Client: The target is a PadR family transcriptional regulator: MARQQDSIESYQVEMRRGVLVMAVLSQLYKPAYGYELVKTLTEKDLPIEGNTIYPLLRRLEGQGLLKSDWNTDQAKPRKFYMITAQGKKLHARMKDYWYRSIANVHDLLENQNDK

The starting binder is: SSEEEEEELDGLMQLKYDAQEAIKELEENGEEAIEEIKKELKQIIKKLKIFLGDDFPVSPSKVDGMSEEELEYFMKKLYKYIEYLLNQ

Computed backbone of the complex, before any changes:
Amino acid sequence: MARQQDSIESYQVEMRRGVLVMAVLSQLYKPAYGYELVKTLTEKDLPIEGNTIYPLLRRLEGQGLLKSDWNTDQAKPRKFYMITAQGKKLHARMKDYWYRSIANVHDLLENQNDK
Amino acid sequence: SSEEEEEELDGLMQLKYDAQEAIKELEENGEEAIEEIKKELKQIIKKLKIFLGDDFPVSPSKVDGMSEEELEYFMKKLYKYIEYLLNQ
Repeated sequence: MARQQDSIESYQVEMRRGVLVMAVLSQLYKPAYGYELVKTLTEKDLPIEGNTIYPLLRRLEGQGLLKSDWNTDQAKPRKFYMITAQGKKLHARMKDYWYRSIANVHDLLENQNDK
Repeated sequence: SSEEEEEELDGLMQLKYDAQEAIKELEENGEEAIEEIKKELKQIIKKLKIFLGDDFPVSPSKVDGMSEEELEYFMKKLYKYIEYLLNQ
């Protein structure tokens, strides 16, 4: 019983990880800073720590899916990210796959082999 | 405020990762990467001066004369300094 409850939390983490890249890309159609992404994702029950979000953003930029620049118009420099054209194409395909996956998994759940 | 602190830490976190990537680039590419790394390091120094003002009296031009070994040493010191700032 207690181990079952601990186990469900770890599986929830895995499930959220599977949608994280798609969620991050969706929030970068307009420029945004890392701290804004953390706030937005946390509000949607996709909590992410700084030691995860910043390496992720830099990896996506290295893959050509994001671009970044520094805003120095204010008192403190802040680095913003925005999705590239390549990133938008990939995000659209990820979104289409996601909706098909929802339908497919729903069918599996409704047709369990517990006879 | 809590939000103002998050904004300040966000910039320092990005500079920490910029420094870390520059160190990795130098270790992997050595002398071929020196001029690009000097360019990147000048940007890190410029941004740190905005955060710290007179408390960070390092000129971007300081890197122009550095050898590969001097760059590596300086960047590692800089990384640790940014890490110190983040843990305040």

Consultant: Every structure and outcome here is a computed prediction, with no experimental confirmation.

Client: What does leucine in place of the binder's Glu21 do?

Consultant: It comes out behind in the prediction. Glu21, on the first helix, forms a salt bridge with the target's Arg58. Leucine cannot pair with that charge, which may be why no reliable complex emerges.

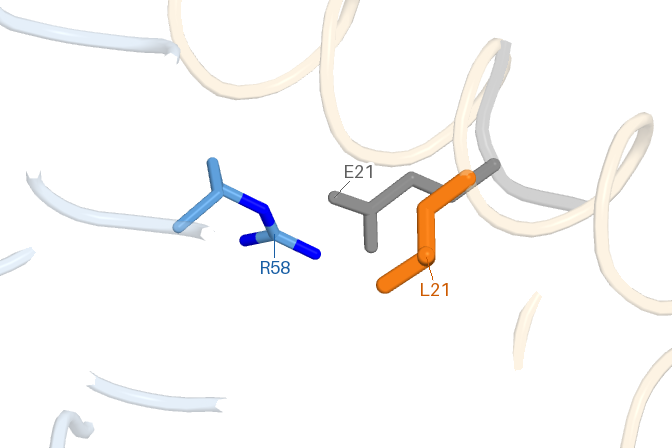
Leucine in place of Glu21 near Arg58, with the old side chain gray, the new one orange and target residues blue. In every panel, a dashed line is a polar contact in that particular model; the text counts only contacts that most of the models share.

Client: And glutamine in place of Glu7, with proline in place of Glu21?

Consultant: The modelled interface deteriorates. Gln7 still lies against the target's Tyr35 and Arg78, but loses the hydrogen bond to one and the salt bridge to the other. Pro21 gives up the bridge to target Arg58 and may strain the helix. Either replacement could be responsible.

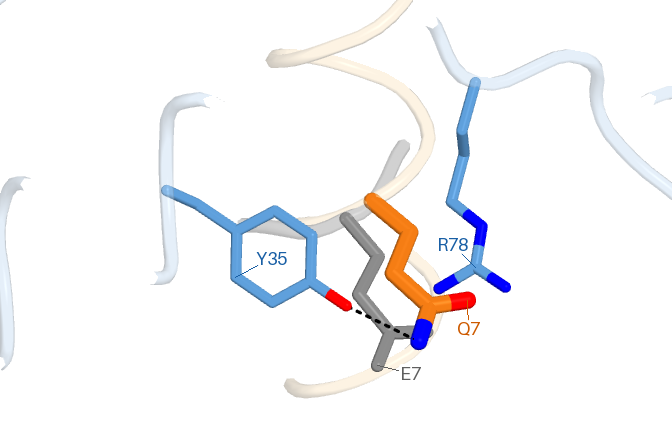
Glutamine in place of Glu7, beside target Tyr35 and Arg78.

Client: What about valine in place of both Asp10 and Gly11?

Consultant: That falls far behind, with no dependable binding mode predicted. Asp10 hydrogen-bonds to the target's Tyr35 backbone and Tyr54, which valine's side chain cannot do. Gly11 only grazes target Trp70 and Pro77. The two effects cannot be separated here.

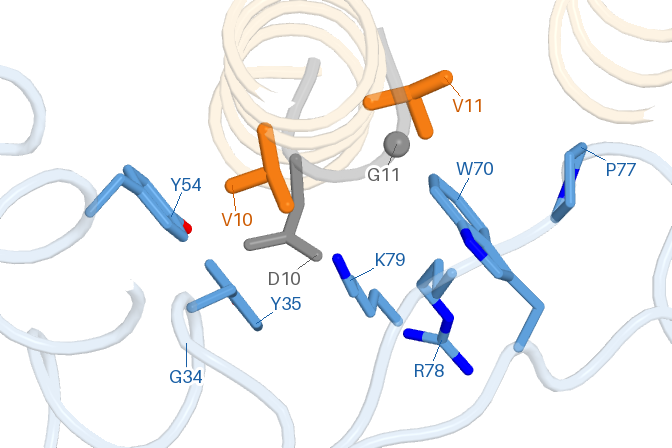
Valine in place of Asp10 and Gly11, near target Tyr35, Tyr54, Trp70 and Pro77.

Client: Glutamate in place of Lys47, on the second helix?

Consultant: The prediction stays about level. Lys47 rests on the target's Trp70 and Pro77. Glutamate keeps the first contact and trades the second for a salt bridge to target Lys79. Gains and losses elsewhere may cancel, and the starting binder stays.

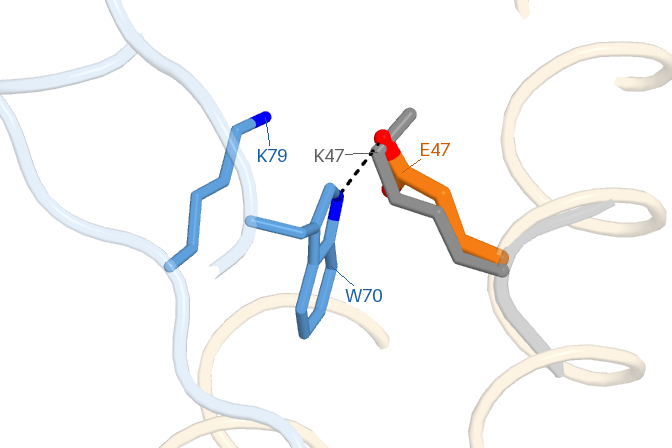
Glutamate in place of Lys47 near target Trp70 and Lys79, with the old binder laid onto the new pose.

Client: Arginine in place of Leu15?

Consultant: The modelled interface deteriorates sharply, leaving no trustworthy pose. Leu15 sits against the target's Trp70. Arginine probably spoils that nonpolar contact while bringing positive charge to an already basic surface.

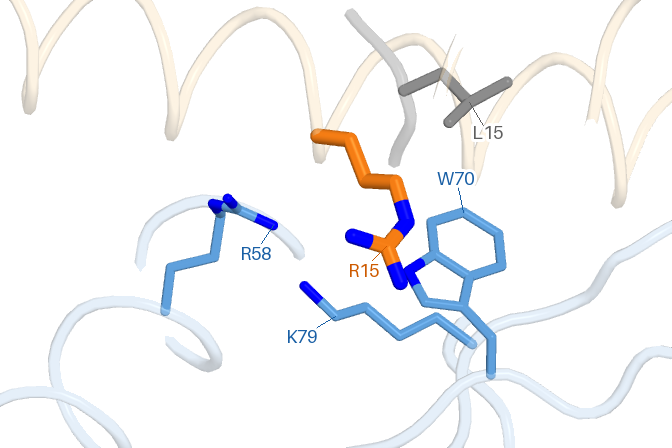
Arginine in place of Leu15, laid onto the earlier pose near target Arg58, Trp70 and Lys79.

Client: Tyrosine in place of Met13?

Consultant: This mutant comes out ahead in the prediction and becomes the best design so far. Methionine touches only Tyr54 on the target, whereas tyrosine also reaches Gly50 and Asn51. The broad ring plausibly covers this helical surface better.

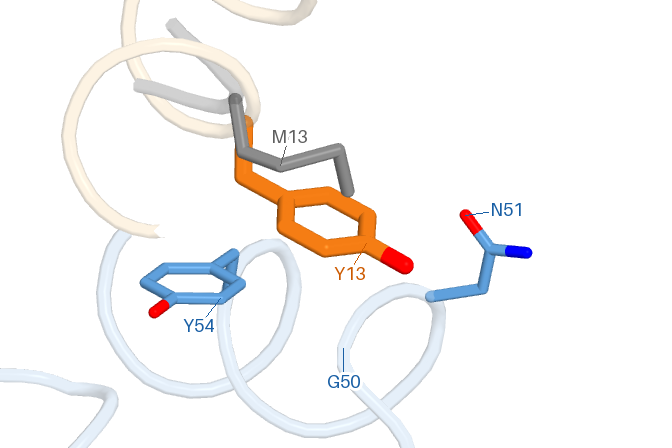
Tyrosine in place of Met13, with target Gly50, Asn51 and Tyr54.

Client: Building on that, leucine in place of Ile50?

Consultant: The modelled interface is essentially unchanged, so Ile50 stays. Both side chains lean on the target's loop residue Pro77, which seems indifferent to their branching.

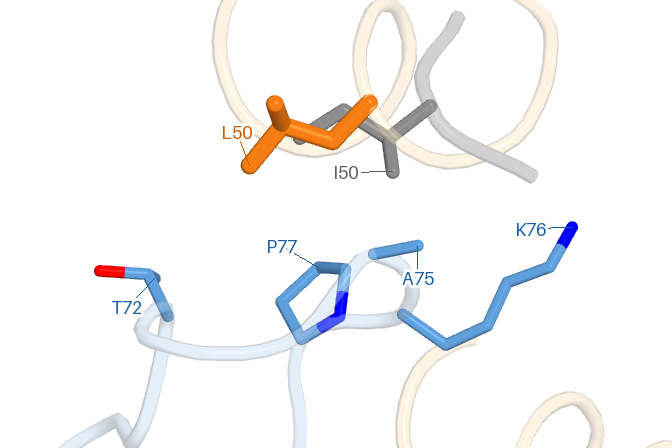
Leucine in place of Ile50, beside target Lys76 and Pro77.

Client: Arginine in place of both Glu3 and Gly11?

Consultant: It roughly ties with the best design so far and is not kept. Both original residues make little contact. Arg3 hydrogen-bonds to the target's Tyr35, and Arg11 lies along its Lys76 and Pro77. However, they approach the positive charges of target Arg78 and Lys76, respectively, and binder Glu8 loses its salt bridge to Lys76. Repulsion may offset the added contact.

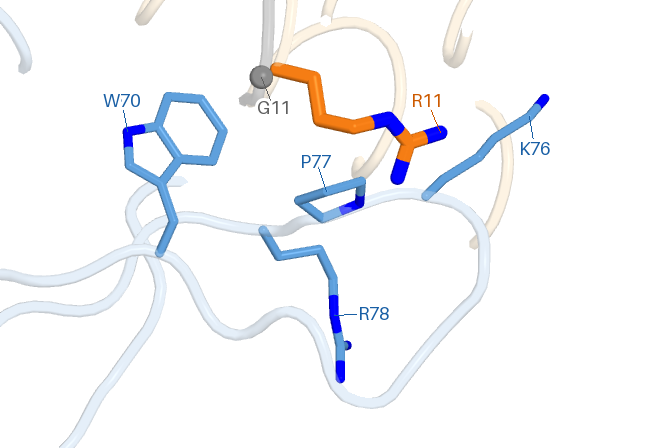
Arginine in place of Gly11, near target Lys76, Pro77 and Arg78.

Client: Leucine in place of Glu8, with aspartate in place of Gly11?

Consultant: The pair lands far behind in the prediction, without a credible complex. Leucine removes Glu8's bridge to target Lys76, and aspartate puts a charge near target Trp70 and Pro77. The previous mutant loses that bridge and enlarges position 11 without harm, so neither lost pairing nor bulk alone is a clear explanation.

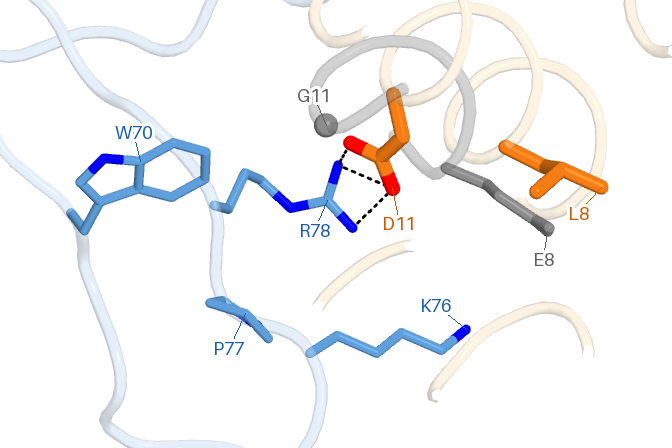
Leucine in place of Glu8 and aspartate in place of Gly11, near target Trp70, Lys76 and Pro77.

Client: Threonine in place of Gln14, with methionine in place of Lys47?

Consultant: The modelled interface improves greatly, and both are carried forward. Threonine gives up glutamine's hydrogen bonds to the target's Arg58 and Tyr81 but still nestles against its Tyr54, Trp70 and Lys79. Methionine keeps lysine's contacts with target Trp70 and Pro77 and adds Thr72. A compact residue at 14 and a nonpolar one at 47 may fit more snugly, though neither can be credited alone.

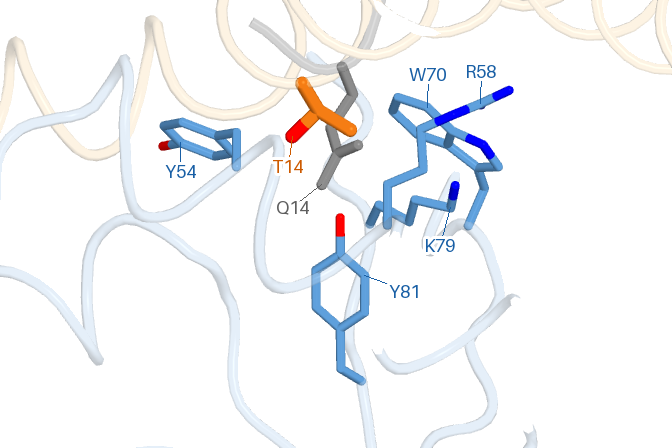
Threonine in place of Gln14, among target Tyr54, Arg58, Trp70, Lys79 and Tyr81.

Client: Leucine in place of Glu6, with aspartate in place of Glu25?

Consultant: Together they come out ahead in the prediction, giving a new best design so far. Glu6 hardly reaches the target's Tyr35, while leucine settles against its Tyr35, Val38 and Tyr54. Asp25 preserves the salt bridge to target Arg58. Covering the hydrophobic patch is a plausible reason, but it is not isolated.

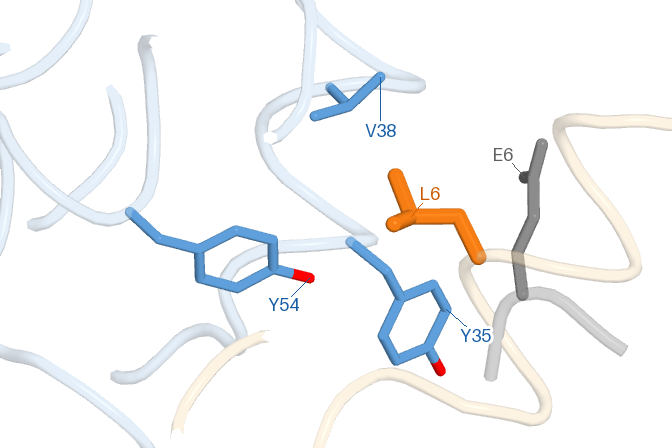
Leucine in place of Glu6, with target Tyr35, Val38 and Tyr54.

Client: Histidine in place of Phe51?

Consultant: The modelled interface deteriorates. Phenylalanine spans the target's Lys76 and Pro77, while histidine touches only Lys76. The smaller, more polar ring seems to cover this loop less well.

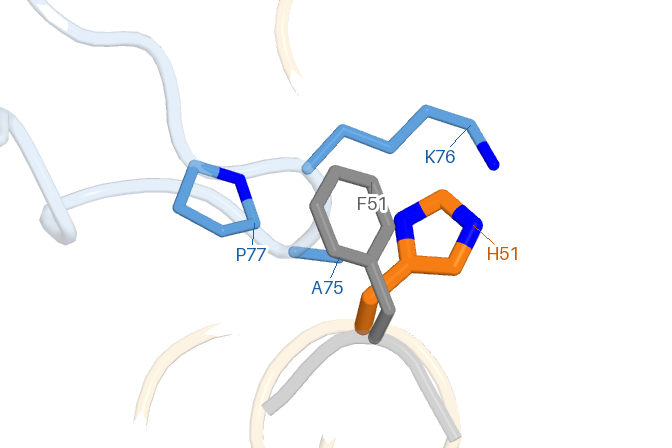
Histidine in place of Phe51, beside target Lys76 and Pro77.

Client: Glutamate in place of Tyr17?

Consultant: That comes out behind in the prediction. Tyrosine stretches across the target's Gly50, Asn51, Tyr54 and Pro55, and glutamate retains only Tyr54 and Pro55. This uncharged patch apparently prefers a broad ring to an acid.

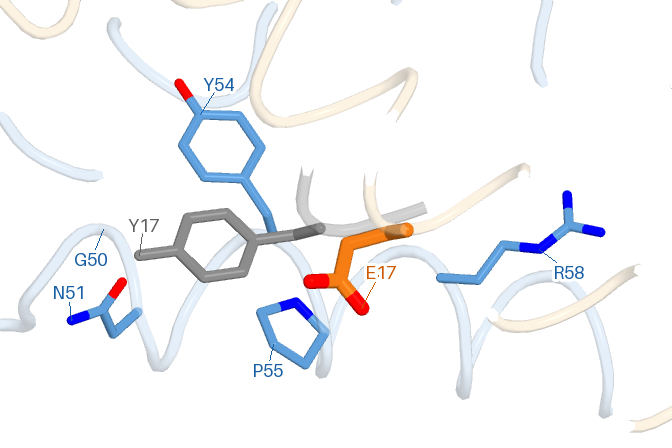
Glutamate in place of Tyr17, with target Gly50, Asn51, Tyr54 and Pro55.

Client: Asparagine in place of Thr14, with aspartate in place of Glu40?

Consultant: The modelled interface deteriorates. Asn14 keeps threonine's neighbours and adds a hydrogen bond to target Tyr81, but the shorter Asp40 loses the salt bridge to target Arg58. Binder Asp10 also loses its bond to the target's Tyr35 backbone. Either replacement could be the cause.

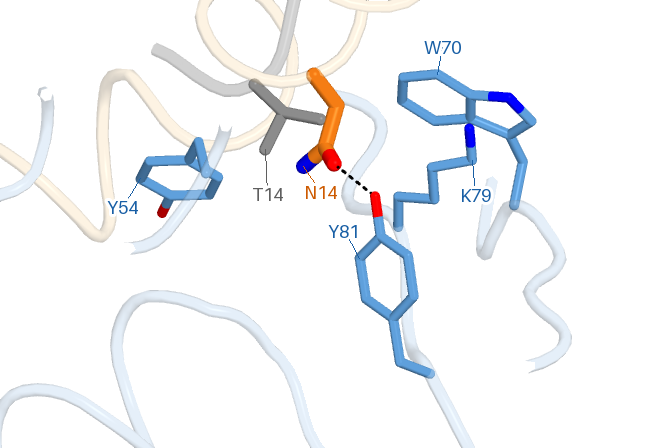
Asparagine in place of Thr14, near target Tyr54, Trp70, Lys79 and Tyr81.

Client: Valine in place of Asp10, on its own?

Consultant: It drops far behind in the prediction, and no convincing pose remains. Aspartate sits among the target's Tyr35, Tyr54 and Arg78, hydrogen-bonding to the Tyr35 backbone and to Tyr54. Those bonds appear to anchor the helix, and their loss could also explain the earlier double valine result.

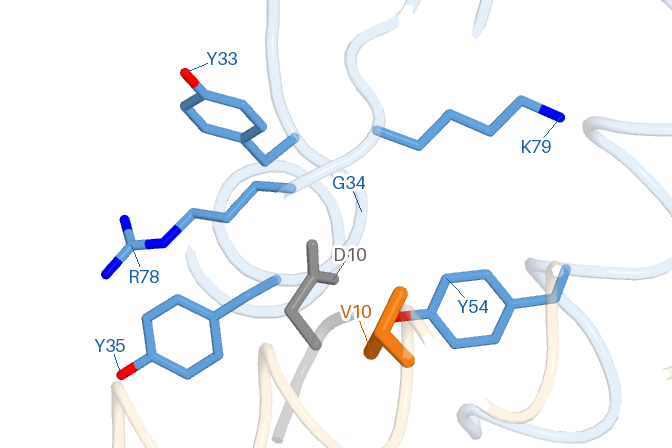
Valine in place of Asp10, among target Tyr35, Tyr54 and Arg78.

Client: Lysine in place of Ala22, with glutamate in place of Asp25?

Consultant: The modelled interface deteriorates. Ala22 just brushes the target's Arg58, whereas lysine brings a like charge close, and Glu25 loses aspartate's salt bridge. Glutamate makes that bridge in an earlier design, so repulsion from lysine is a reasonable but unproven suspect.

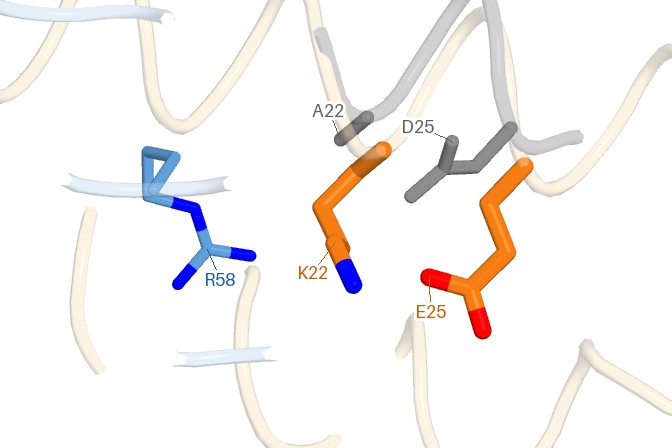
Lysine in place of Ala22 and glutamate in place of Asp25, near target Arg58.

Client: Which design is best overall?

Consultant: The one carrying Leu6, Tyr13, Thr14, Asp25 and Met47. It comes out far ahead of the start, with a confidently predicted interface.

Its sequence is: SSEEELEELDGLYTLKYDAQEAIKDLEENGEEAIEEIKKELKQIIKMLKIFLGDDFPVSPSKVDGMSEEELEYFMKKLYKYIEYLLNQ

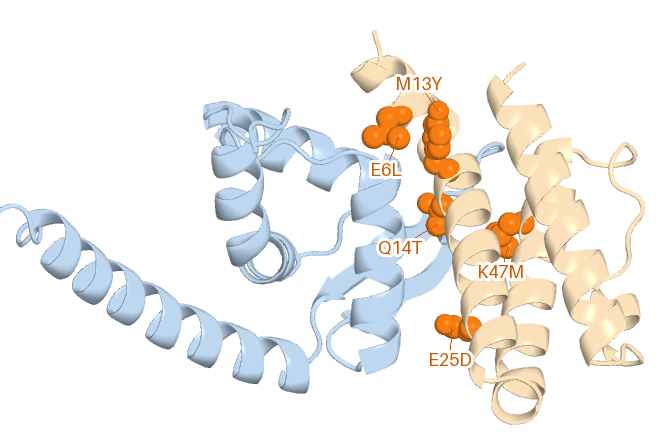
The final complex, with the target pale blue, the binder pale orange and side chains that differ from the start as orange spheres.

Client: What does this target want from a binder?

Consultant: The predictions favor a first helix anchored by Asp10's hydrogen bonds to the target's Tyr35 backbone and Tyr54. Around it, they favor aromatic rings at binder positions 13 and 17 over target Tyr54, and hydrophobic side chains such as Leu15 on target Trp70 and Phe51 on target Pro77. Binder position 50 accepts isoleucine or leucine. Leu6, compact Thr14 and nonpolar Met47 also belong to the favored design, although each arrives with a second replacement.

Acids suit the target's basic residues, with binder Glu8 facing Lys76, Asp18 facing Lys79, and Glu21, Asp25 and Glu40 surrounding Arg58. The predictions argue against making positions 10 or 21 nonpolar, putting charged or more polar residues at 15, 17 or 51, and probably adding positive charge beside target Arg58.